How does an antibody grip a surface where carboxylates sit beside aromatic rings and small alanines? Charged groups need polar partners when they lose their water, while nonpolar patches need a close fit. This site on an Activator of Hsp90 ATPase homologue 1/2-like C-terminal domain-containing protein from Stappiaceae posed both demands, across helices, strands and a loop.

Target sequence: MSAVQIDLAKECQAPAEHLWDILVSPRLWWGEGVVLDPVSGGRFFEPWKDAAGEHHTHGRVLEIQAPNFLLLKWWDEGWSFETEVSFQISALKAGSHIRLVHSGWQAAPEAEQRDLIAAHRQGWSYHLENLVTFAGKN

Starting antibody Fv: VH: QVQLVQSGAEVKKPGASVKVSCKASGYTFTDHAMHWVRQAPGQGLEWMGRIKPKNGETKYAPRLQDRVTMTRDTSTSTVYMELSSLRSEDTAVYYCAREKFLTLDYWGQGTTVTVSS VL: DVVMTQSPLSLPVTLGQPASISCKSSQSLISQRKVTQLNWFQQRPGQSPRRLIYWATIRDSGVPDRFSGSGSGTDFTLKISRVEAEDVGVYYCMQQVQLPITFGQGTRLEIK

Here is the predicted structure of the unmutated complex.
Amino acid sequence: MSAVQIDLAKECQAPAEHLWDILVSPRLWWGEGVVLDPVSGGRFFEPWKDAAGEHHTHGRVLEIQAPNFLLLKWWDEGWSFETEVSFQISALKAGSHIRLVHSGWQAAPEAEQRDLIAAHRQGWSYHLENLVTFAGKN
Amino acid sequence: QVQLVQSGAEVKKPGASVKVSCKASGYTFTDHAMHWVRQAPGQGLEWMGRIKPKNGETKYAPRLQDRVTMTRDTSTSTVYMELSSLRSEDTAVYYCAREKFLTLDYWGQGTTVTVSS
Amino acid sequence: DVVMTQSPLSLPVTLGQPASISCKSSQSLISQRKVTQLNWFQQRPGQSPRRLIYWATIRDSGVPDRFSGSGSGTDFTLKISRVEAEDVGVYYCMQQVQLPITFGQGTRLEIK
Repeated sequence: MSAVQIDLAKECQAPAEHLWDILVSPRLWWGEGVVLDPVSGGRFFEPWKDAAGEHHTHGRVLEIQAPNFLLLKWWDEGWSFETEVSFQISALKAGSHIRLVHSGWQAAPEAEQRDLIAAHRQGWSYHLENLVTFAGKN
Repeated sequence: QVQLVQSGAEVKKPGASVKVSCKASGYTFTDHAMHWVRQAPGQGLEWMGRIKPKNGETKYAPRLQDRVTMTRDTSTSTVYMELSSLRSEDTAVYYCAREKFLTLDYWGQGTTVTVSS
Repeated sequence: DVVMTQSPLSLPVTLGQPASISCKSSQSLISQRKVTQLNWFQQRPGQSPRRLIYWATIRDSGVPDRFSGSGSGTDFTLKISRVEAEDVGVYYCMQQVQLPITFGQGTRLEIK
């Protein structure tokens, strides 16, 4: 039985504090219109579009402990449910480590869960790689 | 279980119009766009357009936009595709297909439209 | 428009042997949400198209595990590890990263 959550990890050549600074500045590694206010209760916002039209993803900072931990409530406009995304950063001897967990999918309609998880796993895999690469070079 | 059932075969003369129906069942009709794709004999697949049943919004292939009209009836969970000013090259099997997460997961059985003088 | 190019267009295969079909797009099929919008369909003789693989690599429900998809960006491959008689038909790739939706020309798979 496959995991009901997305659980990804990467190493980054940058120190933990630098990786954190990049993480909480999504314009640098995710996209120009992506907003994150890195404080408790702060807003996350991602406008995006595809062949079906324009979409908006929202989030709220539930917990933040710089430079190590960020927990977001996460939902697309039109969802009848919400999910959670956490980022955990730790220092290594050389560089840093980041773990991403996106959970709460059991609240989604059962017929949609597999595809929602699969699509978000593809998206997070790309974004997490871009994050660590950008932070390691800049 | 998702099912898309299309209207029967049609024989038309050049210059006429044809209206093909596609009745959906087994899911919430207004939650998913419906696409139309046609296939001329022995040829590949050609996208014609799509309709969003919730609000009736359409997008058409540029090559067909002057001749194609897509509509829906939410009370019967049915989409319609009408193609006017028919030509012999419009002879094809016409399929409806449901969109889910930007892919076409279920297809109707096809409706053969033959245009001959 | 995104041009989709398949090769080969005709693919005779010995029963039990592997088959490989290439699909190339004129531009990246990666969406803003970073999902690869490449799909593979099988059309058996006299039947409607059936989805095999969506998002480049995800096998649809009920599709045998001898079918697999790979690739990213603009170069994609559908593989059948051991061709069976029921695999005869035409295989199409399709993109839905933008409208209009476009298909490859099709690859006719036959048992020789």

None of these antibodies was made or assayed; their structures and binding effects are all predictions. Antibody residues carry HC or LC for the heavy or light chain, residues without a prefix belong to the target, and numbering runs sequentially along each chain.

In the starting model, CDR-L1 reached from the strand residues E46, W48 and K49 to the helical residues Y126 and H127. CDR-L2 lay against D115, A118 and A119, while CDR-H3 met both the helix around E112 and the stretch from D50 to A52.

The first variant, LC Q98I in CDR-L3, left predicted affinity about the same. Glutamine and isoleucine each only grazed A51, so the added hydrophobic surface probably had little to cover. A hydrogen bond from LC Y54 to R114 disappeared without evident cost, and the starting design remained the baseline.

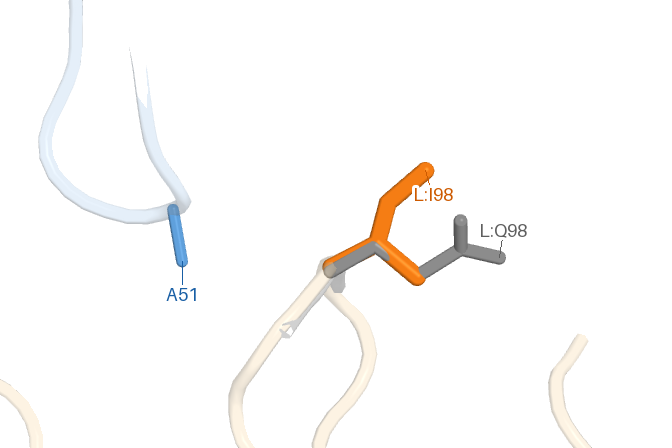
LC Q98I beside A51, with the old side chain in gray, the new one in orange and the target in blue. In every panel, a dashed line is a polar contact in that particular model; the discussion ignores those that don't recur across predictions.

With LC K34T in CDR-L1, predicted affinity was far lower. Lysine had rested against Y126 and H127, whereas threonine only brushed W48 and G123, and LC Q32 lost its packing against K49. A side chain that branches close to the backbone may have fitted this loop poorly.

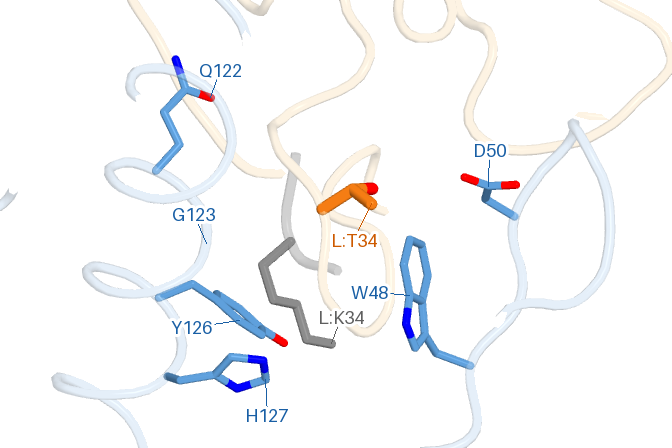
LC K34T with target residues W48, G123, Y126 and H127.

Next door, LC R33L had a strongly negative predicted effect. Arginine had formed salt bridges with E46 and D76, hydrogen-bonded to T57 and H120, and lain against W48. Leucine could not be placed reliably in the model, but it offers neither charge nor side-chain hydrogen bonds, a likely handicap in this acidic region.

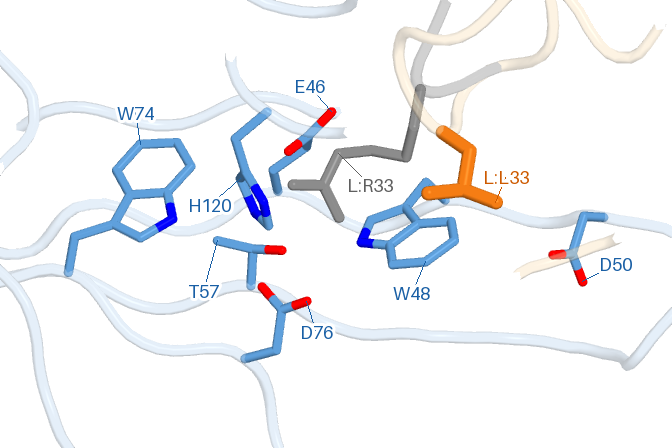
LC R33L among target residues E46, W48, T57, D76 and H120.

The CDR-L1 pair LC Q32E+R33K gave higher predicted affinity and became the baseline. Glutamate preserved glutamine's packing against W48 and K49 and its hydrogen bond to the K49 backbone. Lysine kept the contacts with E46, W48 and T57, but gave up D76 and H120. A negative charge near K49 may have helped, although the contacts did not explain the gain and neither substitution could be credited alone.

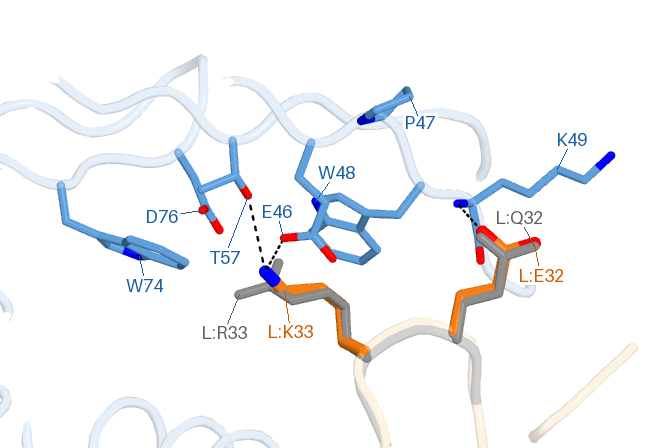
LC Q32E+R33K with target residues E46, W48, K49, T57 and D76.

Combining HC K52R in CDR-H2 with the reversal of one of those substitutions, as HC K52R + LC K33R, lowered predicted affinity. HC R52 bonded to the A52 backbone just as lysine had, and LC R33 regained D76 and H120. A richer contact network was therefore no guarantee of improvement, and the loss could have come from either arginine. Both lysines stayed.

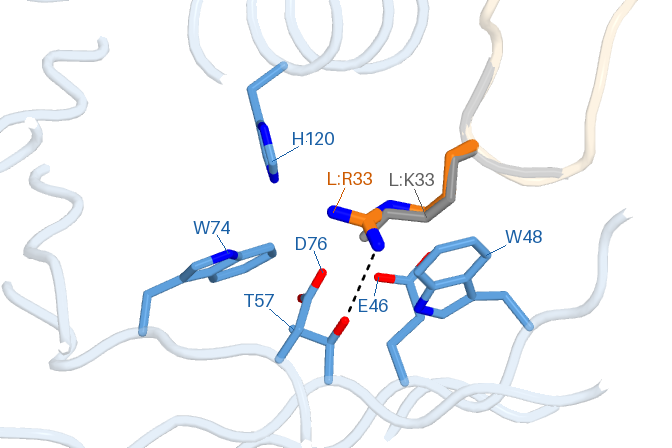
LC K33R with target residues E46, W48, T57, D76 and H120.

For LC I58E in CDR-L2, the predicted effect was positive, and the substitution was carried forward. Isoleucine had hardly reached A118 and Q122, while glutamate settled against A118. Elsewhere, LC K33 added packing against E46. Glutamate may have suited this edge because its methylene groups can touch an alanine while its charge stays in water.

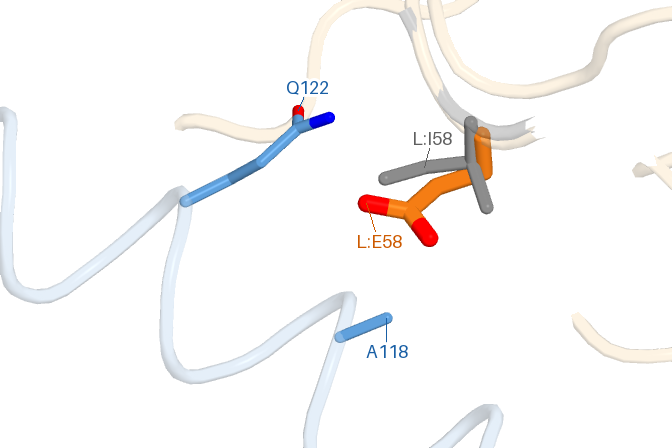
LC I58E near target residues A118 and Q122.

Predicted affinity fell with LC T36A in CDR-L1. The hydrogen bond to Q122 survived, since it came from the antibody's backbone. LC V35 gained packing against Q122, but LC K33 lost its packing against E46. These shifts suggested that the threonine side chain helped to position the loop.

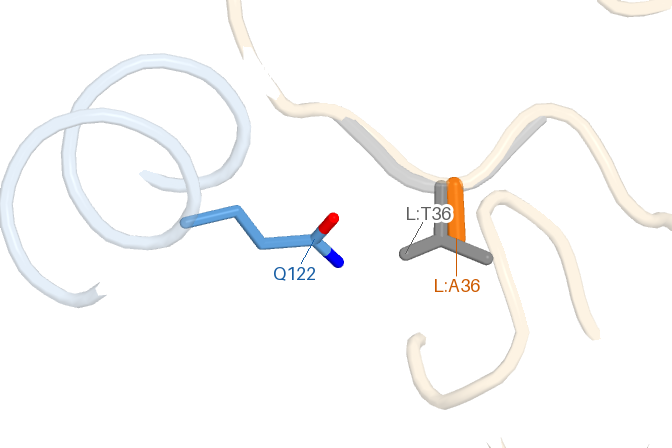
LC T36A beside target residue Q122.

In CDR-H3, HC L102Y had a negative predicted effect. Leucine had covered D50 and A51; tyrosine kept D50 and hydrogen-bonded to it, but let go of A51. Its neighbors changed too: HC K100 traded its bond to the A111 backbone for a salt bridge with D115, and HC F101 gained A119 while losing E112 and D115. Accommodating the larger ring may have cost more than the new contacts returned.

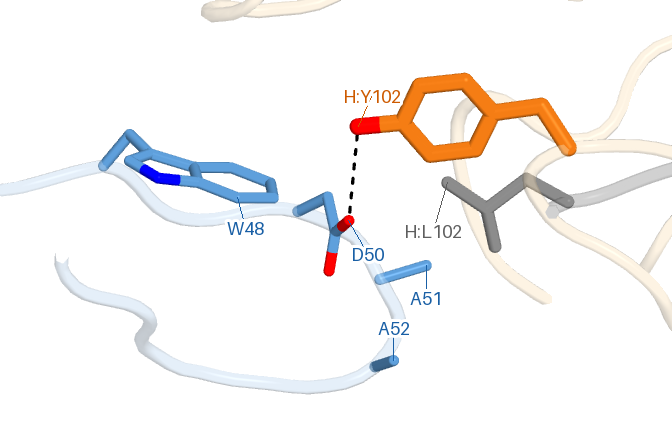
HC L102Y with target residues W48, D50, A51 and A52.

The variant HC F101L + LC K34L showed far lower predicted affinity. Where HC F101 had spanned E112, D115 and L116, leucine held only D115, though HC K100 gained a salt bridge to that residue. LC L34 still lay against Y126 and H127 and added G123, but lacked lysine's charge. This pair alone could not show how the loss was divided.

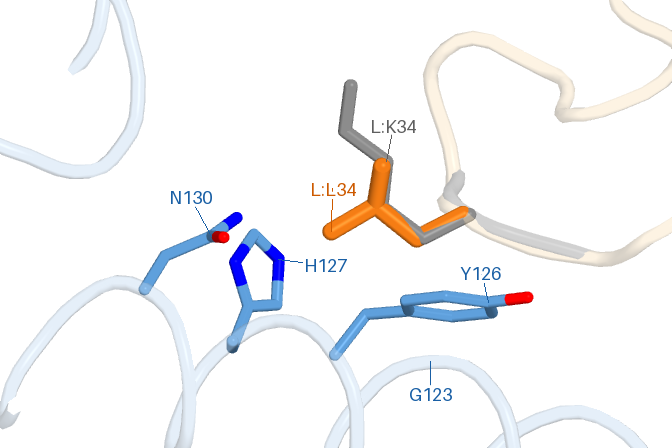
LC K34L with target residues G123, Y126, H127 and N130.

On its own, HC F101L also lowered predicted affinity, though less severely. Leucine touched D115 and L116 but missed E112, and new links from HC K100 to D115 and from LC Y54 to R114 did not compensate. The position seemed to need more reach than leucine offered. The milder loss also implied that LC K34L had added to the damage in the pair.

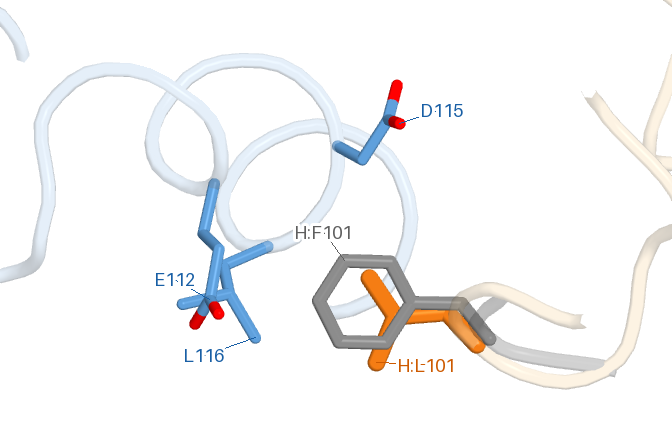
HC F101L against target residues E112, D115 and L116.

The predicted effect of HC F101Y was roughly neutral. Tyrosine retained phenylalanine's packing along the helix and added a hydrogen bond to E112, while HC K100 formed salt bridges with E112 and D115. Such polar contacts may only have repaid the cost of displacing water. The baseline kept phenylalanine.

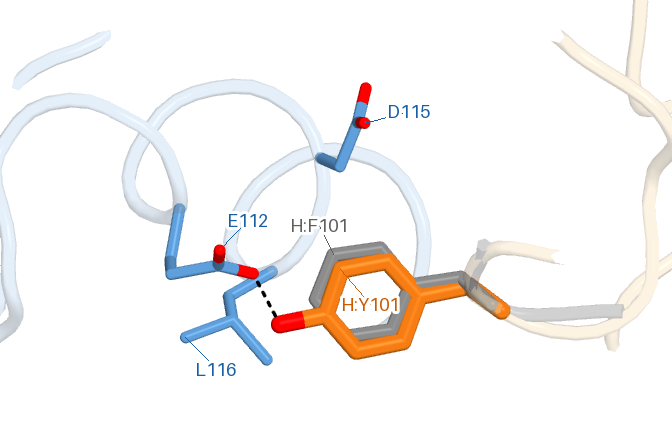
HC F101Y against target residues E112, D115 and L116.

HC F101R likewise left predicted affinity essentially unchanged and was not adopted. Arginine kept the packing against L116 and formed a salt bridge with E112. HC K100 also paired with E112, losing its bond to A111, and LC E58 paired with R114. Charge pairing apparently made up for the missing ring.

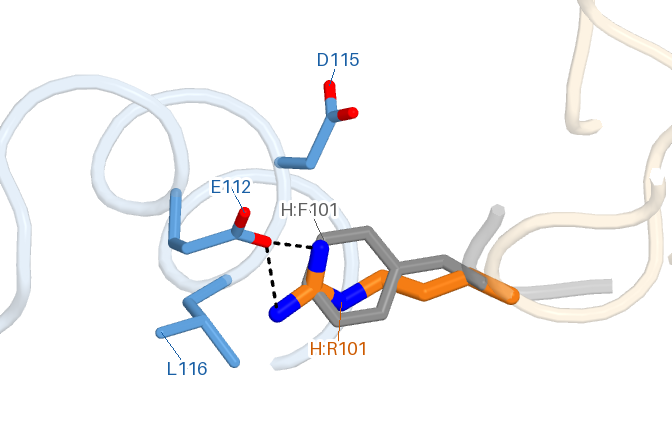
HC F101R against target residues E112, D115 and L116.

For LC E32R+V97T, spanning CDR-L1 and CDR-L3, the predicted effect was strongly negative. Glutamate had packed against K49 and bonded to its backbone, whereas arginine only skimmed Y126 and H127. Packing of LC K33 against E46 and of LC L99 against A51 also vanished. Valine and threonine were both marginal to A51, making the charge reversal near K49 the likelier cause, although no variant isolated it.

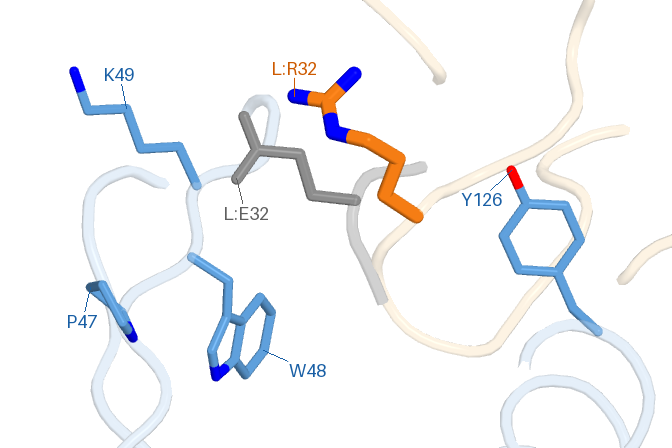
LC E32R with target residues P47, W48, K49 and Y126.

HC L102V raised predicted affinity and joined the baseline. Leucine had pressed against D50 and A51, while the shorter valine made only glancing contact with D50, A51 and A52. No new interaction accounted for the gain. Together with the tyrosine result, it suggested that this CDR-H3 position favored less bulk.

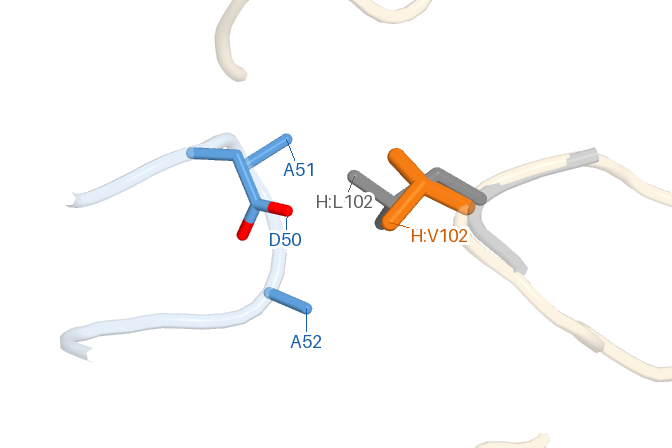
HC L102V near target residues D50, A51 and A52.

With LC K34G+Y54F, predicted affinity held about level, so the baseline stood. At the framework position, LC F54 still lay against D115 without tyrosine's hydrogen bond, and LC G34 gave up close contact with Y126 and H127. Unless the substitutions offset each other, neither interaction was essential. The earlier losses with threonine and leucine at LC 34 may thus have reflected poorly tolerated side chains more than the absence of lysine.

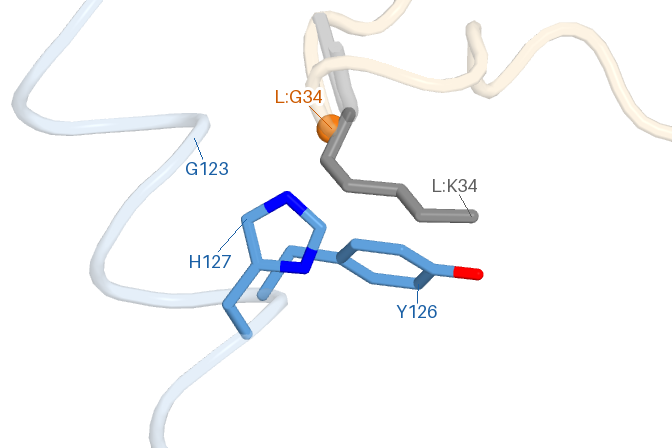
LC K34G with target residues G123, Y126 and H127.

Predicted affinity was much lower for LC Y54I. Tyrosine had packed against D115 and hydrogen-bonded to it, but isoleucine scarcely reached it. New salt bridges from HC K100 to E112 and from LC E58 to R114 did not rescue the variant. Since phenylalanine had been tolerated in the preceding pair, the ring probably mattered more than the hydroxyl.

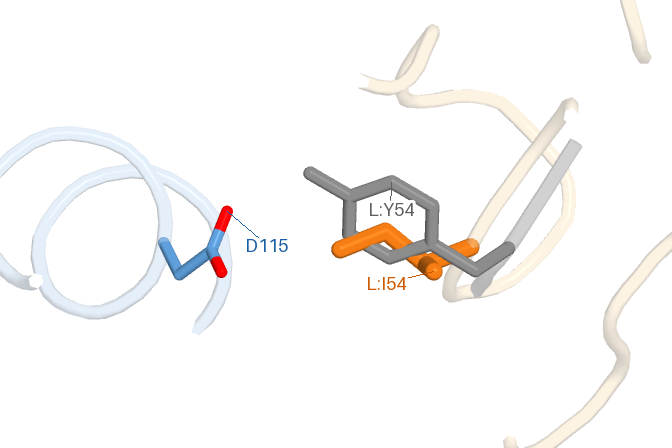
LC Y54I beside target residue D115.

In CDR-L3, LC L99N had a negative predicted effect. Leucine had rested on A51, and asparagine made only faint contact there. A polar amide was presumably a poorer partner for alanine's methyl group.

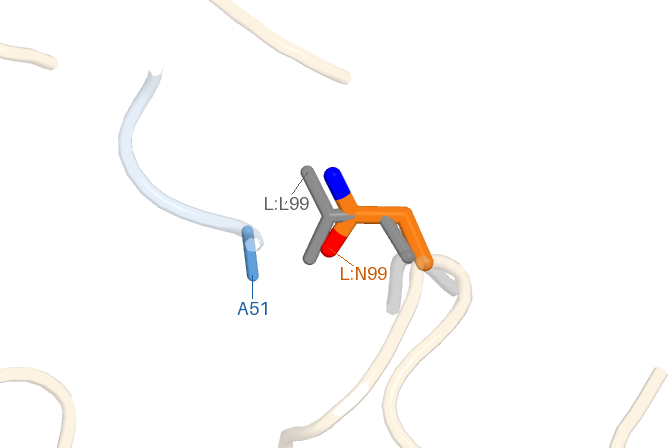
LC L99N beside target residue A51.

The best design overall combined LC Q32E+R33K+I58E with HC L102V. Its predicted affinity was far higher than that of the start, and its interface was modelled with confidence.

Final antibody Fv: VH: QVQLVQSGAEVKKPGASVKVSCKASGYTFTDHAMHWVRQAPGQGLEWMGRIKPKNGETKYAPRLQDRVTMTRDTSTSTVYMELSSLRSEDTAVYYCAREKFVTLDYWGQGTTVTVSS VL: DVVMTQSPLSLPVTLGQPASISCKSSQSLISEKKVTQLNWFQQRPGQSPRRLIYWATERDSGVPDRFSGSGSGTDFTLKISRVEAEDVGVYYCMQQVQLPITFGQGTRLEIK

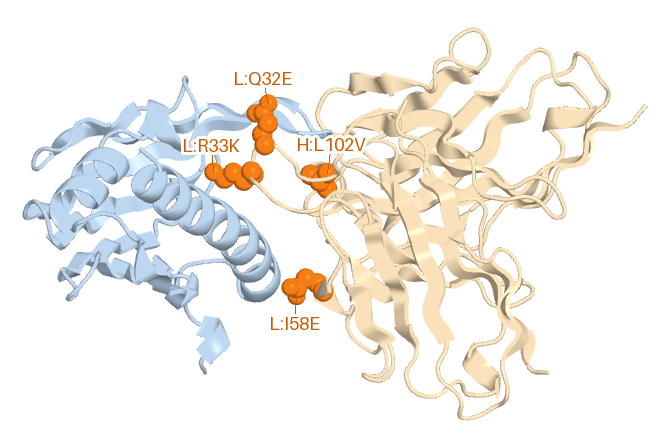
The final complex, with the target in pale blue, the antibody in pale orange and side chains that differ from the start as orange spheres.

The predictions favored an interface carried largely by the light chain. Against the target's strands, they called for a positive side chain at LC 33 facing E46, best as lysine together with glutamate at LC 32 beside K49. Along the helical surface, they favored an aromatic ring at LC 54 against D115, glutamate at LC 58 beside A118, and threonine at LC 36. HC 101 did best with a far-reaching side chain spanning E112 to L116, with phenylalanine, tyrosine and arginine about equal. Near A51, the preference was for leucine at LC 99 and a compact valine at HC 102. LC V35 and LC W55 also contacted the helical surface but were never varied, and HC K52, bonded to the A52 backbone, was changed only in a pair.

The predictions argued against leucine at LC 33 or HC 101, threonine and probably leucine at LC 34, isoleucine at LC 54, alanine at LC 36, asparagine at LC 99, a bulky ring at HC 102, and probably a positive charge at LC 32. Extra hydrogen bonds and salt bridges did not reliably raise predicted affinity, and the size and shape of each side chain appeared to matter at least as much.